Researcher: Which surface of the target does the binder cover?

Modeller: A helical face of ATP synthase subunit delta from Cohaesibacter, where hydrophobic side chains lie among charged ones, plus a stretch near the C-terminus. All structures and binding changes here are computed, and none is confirmed by measurement.

Researcher: The target is: MTDNNSEISGVAERYARALFDLSLEEKAIDATEADLGRIEAIMNESEDFMRLVKSPVFTSDEQLAAVSALLDKAKIEGIVGNFVRVVTSNRRLFSLPGIIKAFRKILSNHRGEQVAEVTSAQPLSNDELEALKASIKDALGKDIAIDAKVDPELLGGLVVKVGSQMIDSSVRTKLNSLKIALKEVG

The starting minibinder, 66 residues long, is: MSARERLERLLDRAEELLERRGAPGSAIEIYITLMEFAEIVEENPPEDFAEERRRFVEIFEAYRRR

In the first round, can the binder with Y31W and L34R out-bind the starting design?

Modeller: Yes, it is predicted to, and it becomes the current lead. Both positions are on helix 2. W31 keeps the tyrosine's packing on target A18, D21 and L22, and rests against E25 instead of hydrogen-bonding to it. R34 forms a salt bridge with target D21. The pose shifts, and binder positions 31, 34 and 35 all leave target V171. The broader ring and new charge pair may both help.

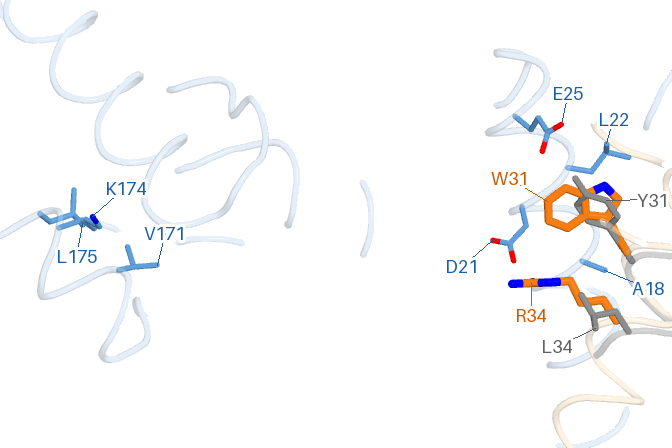
Y31W and L34R near target A18, D21, L22 and E25, with old side chains gray, new ones orange and target residues blue. Each close-up shows one of several predicted models, with close polar atoms joined by dashes; the text goes by what most predictions agree on, which may be fewer bonds.

Researcher: Do I28L and E29D favour or disfavour binding?

Modeller: They strongly disfavour predicted binding, and no reliable pose emerges. In the current lead, helix 2's I28 nestles against target L22, F83 and V86, while E29 lies on V86 and hydrogen-bonds to N90. Leucine branches differently and aspartate is shorter, so either could spoil the fit.

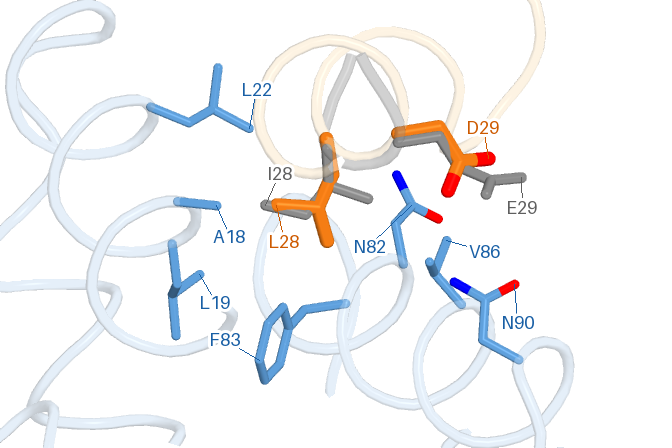
I28L and E29D beside target L22, F83, V86 and N90.

Researcher: How would you categorise I28T with R64Y?

Modeller: Sharply affinity-reducing, by prediction. T28 still reaches target F83 and V86, but brings a hydroxyl into a greasy patch. On helix 3, Y64 merely leans on target E25, where arginine makes a salt bridge. Both could cost something.

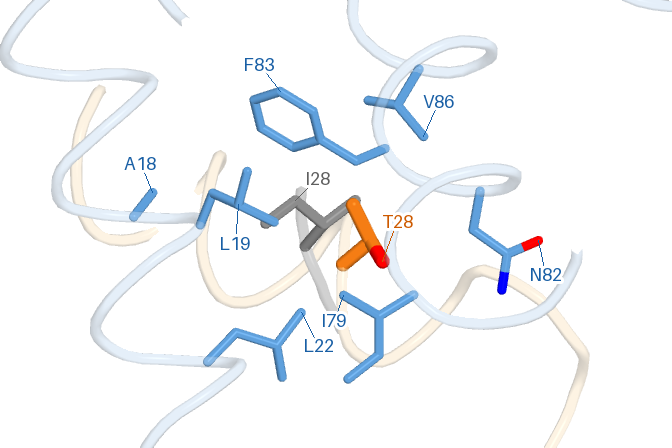
I28T among target L22, F83 and V86.

Researcher: What verdict would you give I28K with E39A?

Modeller: Unfavourable; computed binding drops steeply, with no dependable pose. Lysine would put a charge among the hydrophobic residues around I28, and alanine removes the salt bridge from helix 2's E39 to target R14.

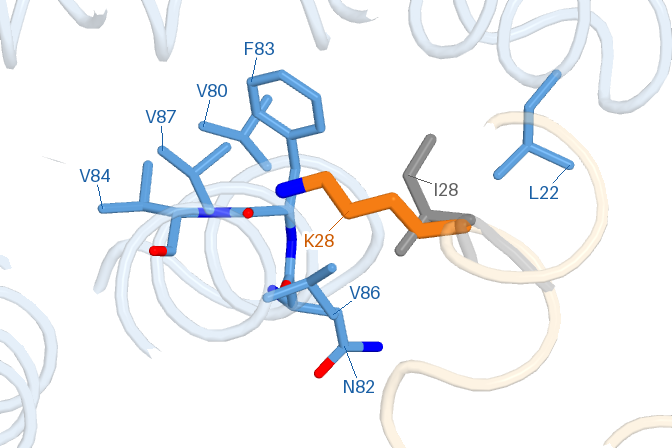
I28K, overlaid on the earlier pose, near target L22, F83 and V86.

Researcher: Should R13Y and P24D be carried forward?

Modeller: No; they are predicted to undermine binding badly. R13 on helix 1 and P24 in the loop only graze target N90 and N82 respectively, and their replacements make no lasting contact. Elsewhere, binder W31 loses target A18 and binder E36 loses target R14. The effect seems indirect, perhaps through a loop no longer stiffened by proline.

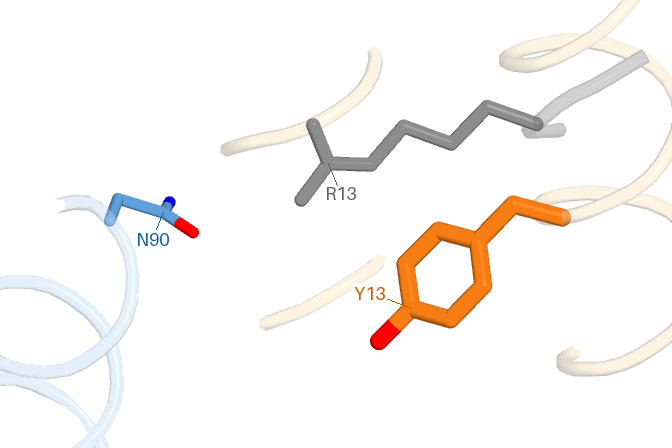
R13Y beside target N90.

Researcher: Can a variant with I32F and E39T out-bind the current lead?

Modeller: No, it is expected to fall far short, and its placement is uncertain. I32, on helix 2, fits against target Y15 and A18, where a rigid ring may be too bulky. Threonine also gives up the charge pairing with target R14.

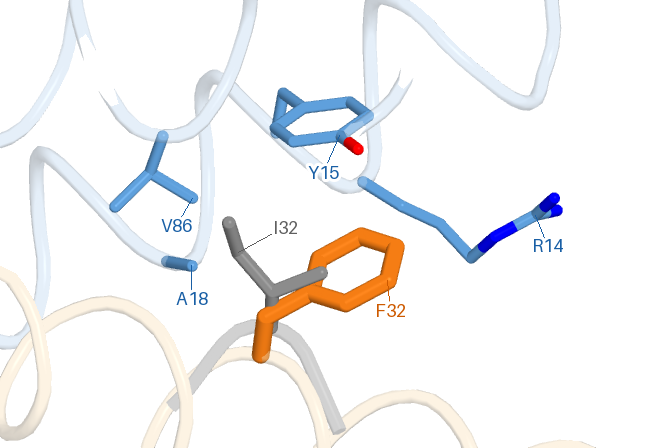
I32F near target R14, Y15 and A18.

Researcher: Do M35F and E36D help or hinder?

Modeller: They hinder predicted binding greatly. On helix 2, F35 keeps methionine's contacts with target R14, R17 and A18 and adds D21. D36 retains the salt bridge to R14 but no longer packs against it, and binder W31 loses target E25. The ring may crowd this polar area, or aspartate may be too short.

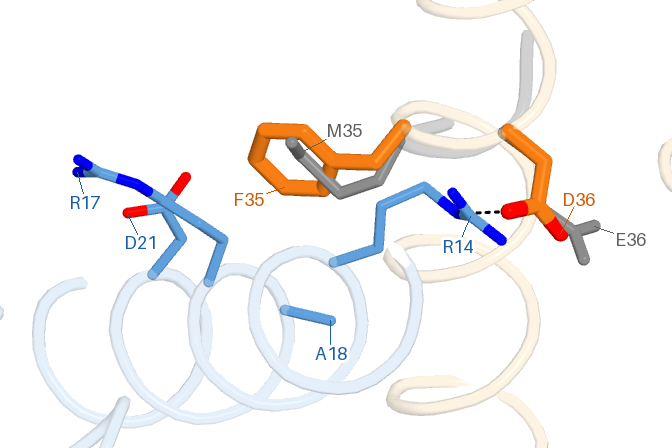
M35F and E36D against target R14, R17, A18 and D21.

Researcher: Which category fits E29N with E39R?

Modeller: Affinity-reducing, in the model. N29 still lies on target V86. R39 packs against target R14, but replaces a salt bridge with two neighbouring positive charges, so repulsion is a plausible cause.

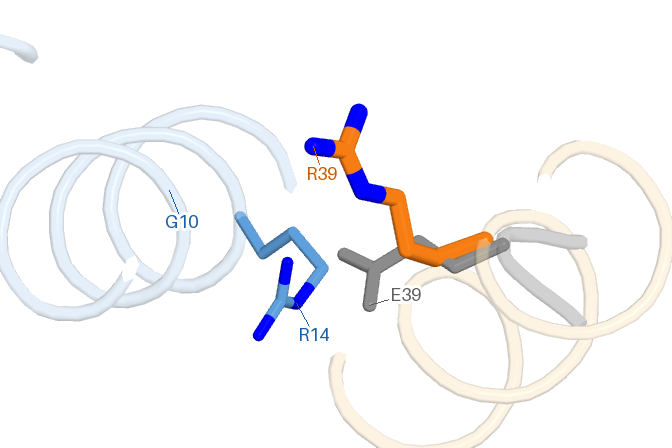
E39R near target G10 and R14.

Researcher: What is your verdict on E36W with E39W?

Modeller: Very unfavourable; predicted binding falls, and the binder finds no convincing pose. Both glutamates pair with target R14 in the current lead, and two bulky, neutral rings cannot supply that complementary charge.

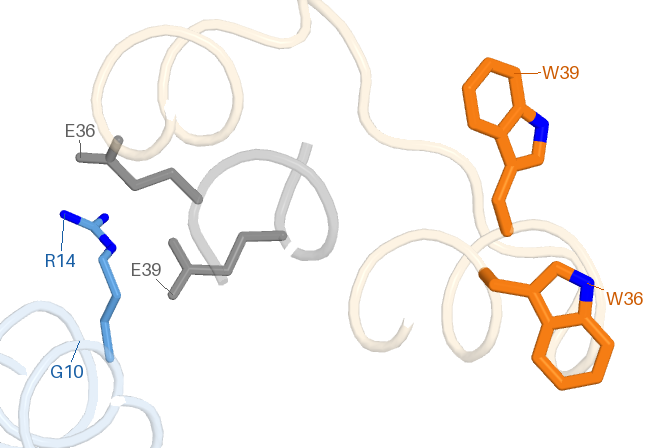
E36W and E39W, overlaid on the earlier pose, near target G10 and R14.

Researcher: Should I28V and M35Q be carried forward?

Modeller: Yes; they are predicted to boost binding, and this variant becomes the current lead. V28 keeps target F83 and V86, exchanging L22 for N82. Valine is shaped like threonine but wholly nonpolar, which may suit this patch. Q35 leaves target A18 and stays on R14 and R17, plausible company for a polar amide. Neither change can be credited alone.

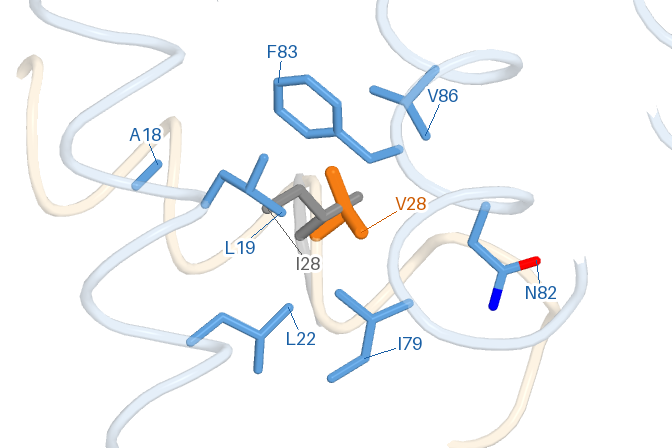
I28V among target L22, N82, F83 and V86.

Researcher: Can L18Y with G25L out-bind the current lead?

Modeller: No, the prediction puts it far behind, without a trustworthy pose. Binder L18, on helix 1, has no stable target contact, so tyrosine might disturb the binder's own packing. The loop's G25 just brushes target N82 and V86, and leucine could crowd them or restrict the turn.

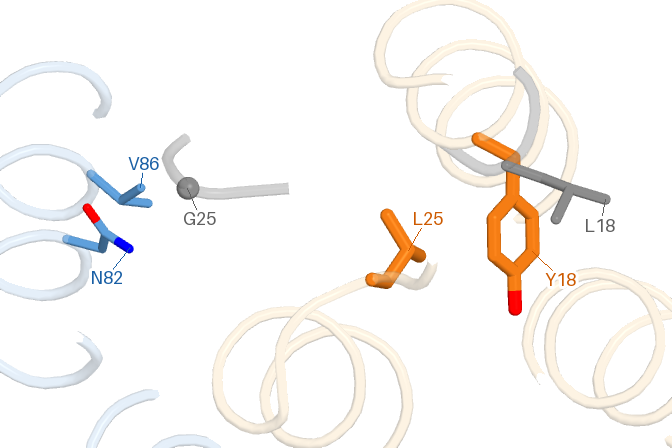
G25L and L18Y, overlaid on the earlier pose, with target N82 and V86.

Researcher: Does G25L favour or disfavour binding when paired with A3P?

Modeller: The pair disfavours computed binding. Position 3, on helix 1, makes no steady target contact either way. L25 packs on target N82, R85 and V86, and the binder's P24 backbone gains a hydrogen bond to N82. However, binder A27 loses target L22, and E29 loses its hydrogen bond to target N90. The added contacts may come at the cost of the original seating.

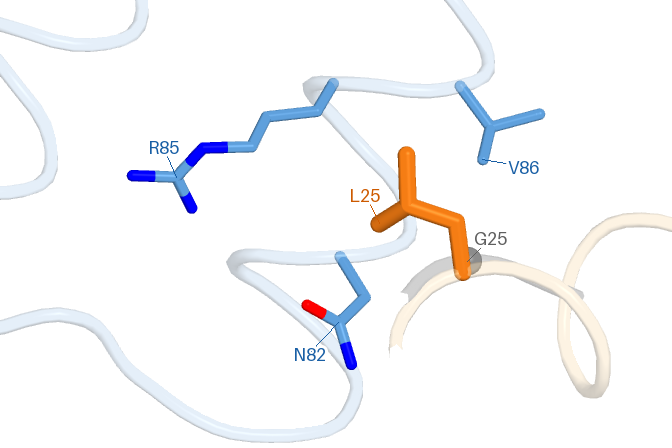
G25L against target N82, R85 and V86.

Researcher: How would you categorise W31F with Q35E?

Modeller: Strongly affinity-reducing as modelled, with the pose unresolved. Phenylalanine offers less surface than the tryptophan spanning target A18, D21, L22 and E25. Glutamate might seem to suit glutamine's neighbours, target R14 and R17, but D21 is also nearby. Which change matters is unclear.

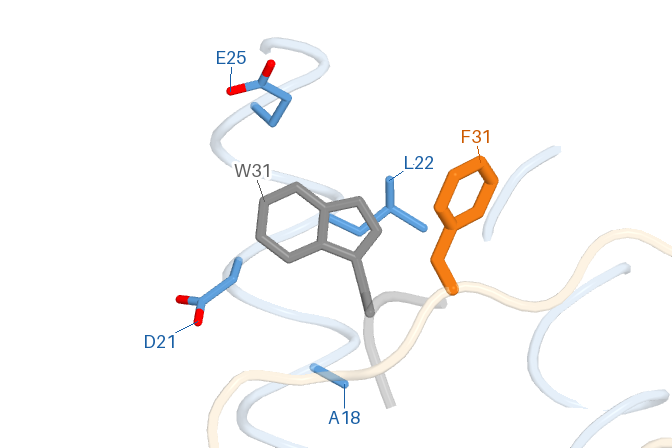
W31F, overlaid on the earlier pose, near target A18, D21, L22 and E25.

Researcher: What verdict do I32M and R64E get?

Modeller: Unfavourable; expected binding goes far down. M32 keeps target Y15 and A18 and adds F83 and V86, but E64 turns the salt bridge with target E25 into a clash of negative charges. The binder also loses E29's hydrogen bond to N90 and E36's salt bridge to R14. These polar losses probably outweigh the extra packing.

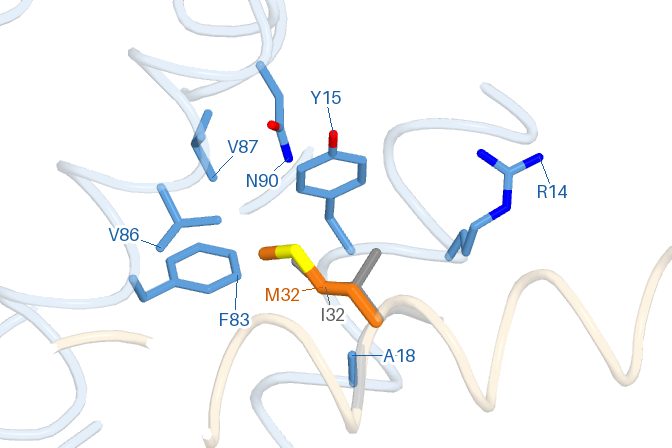
I32M among target Y15, A18, F83 and V86.

Researcher: Should G25D and W31Y be carried forward?

Modeller: No; they are predicted to weaken binding. D25 settles on hydrophobic target V86, an awkward partner for a charge, and Y31 keeps target A18, D21 and L22 but loses E25. Binder P24 and Q35 gain hydrogen bonds to target N82 and D21, which apparently do not compensate, and E29's bond to target N90 disappears.

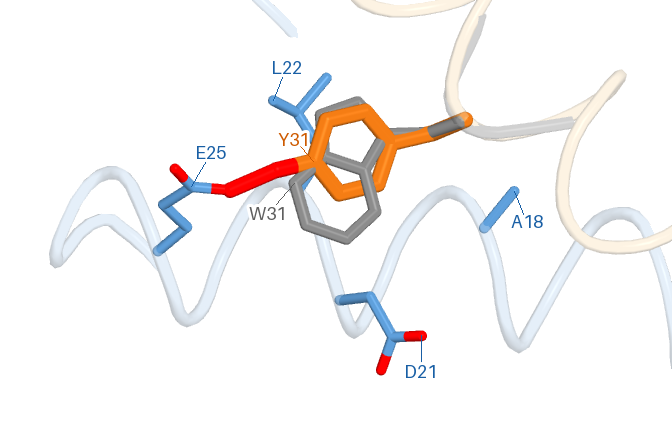
W31Y beside target A18, D21, L22 and E25.

Researcher: Which design is best overall?

Modeller: The one carrying Y31W, L34R, I28V and M35Q. It has a confidently modelled interface and is predicted to bind far better than the start: MSARERLERLLDRAEELLERRGAPGSAVEIWITRQEFAEIVEENPPEDFAEERRRFVEIFEAYRRR

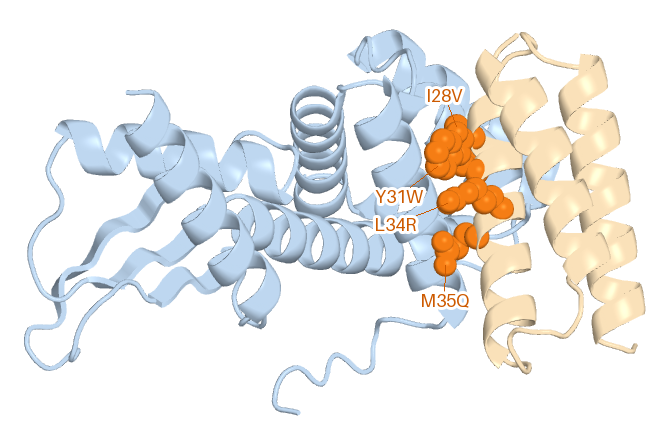
The final complex, with the target pale blue, the binder pale orange and the changed side chains as orange spheres.

Researcher: So what does this target want from a binder?

Modeller: The predictions favour an interface carried by helix 2, with a nonpolar centre: compact V28 on target F83 and V86, I32 on Y15 and A18, and broad W31 across A18, D21, L22 and E25. Around it they favour matched polar partners: binder E36 and E39 for target R14, R34 for D21, R64 for E25, E29 for N90, and neutral Q35 along R14 and R17.

They argue against polar residues at binder position 28, rings at 32, 35, 36 or 39, like charges facing target R14 or E25, and replacing the loop's P24 or G25. Since the changes come in pairs, these preferences for single positions remain inferences.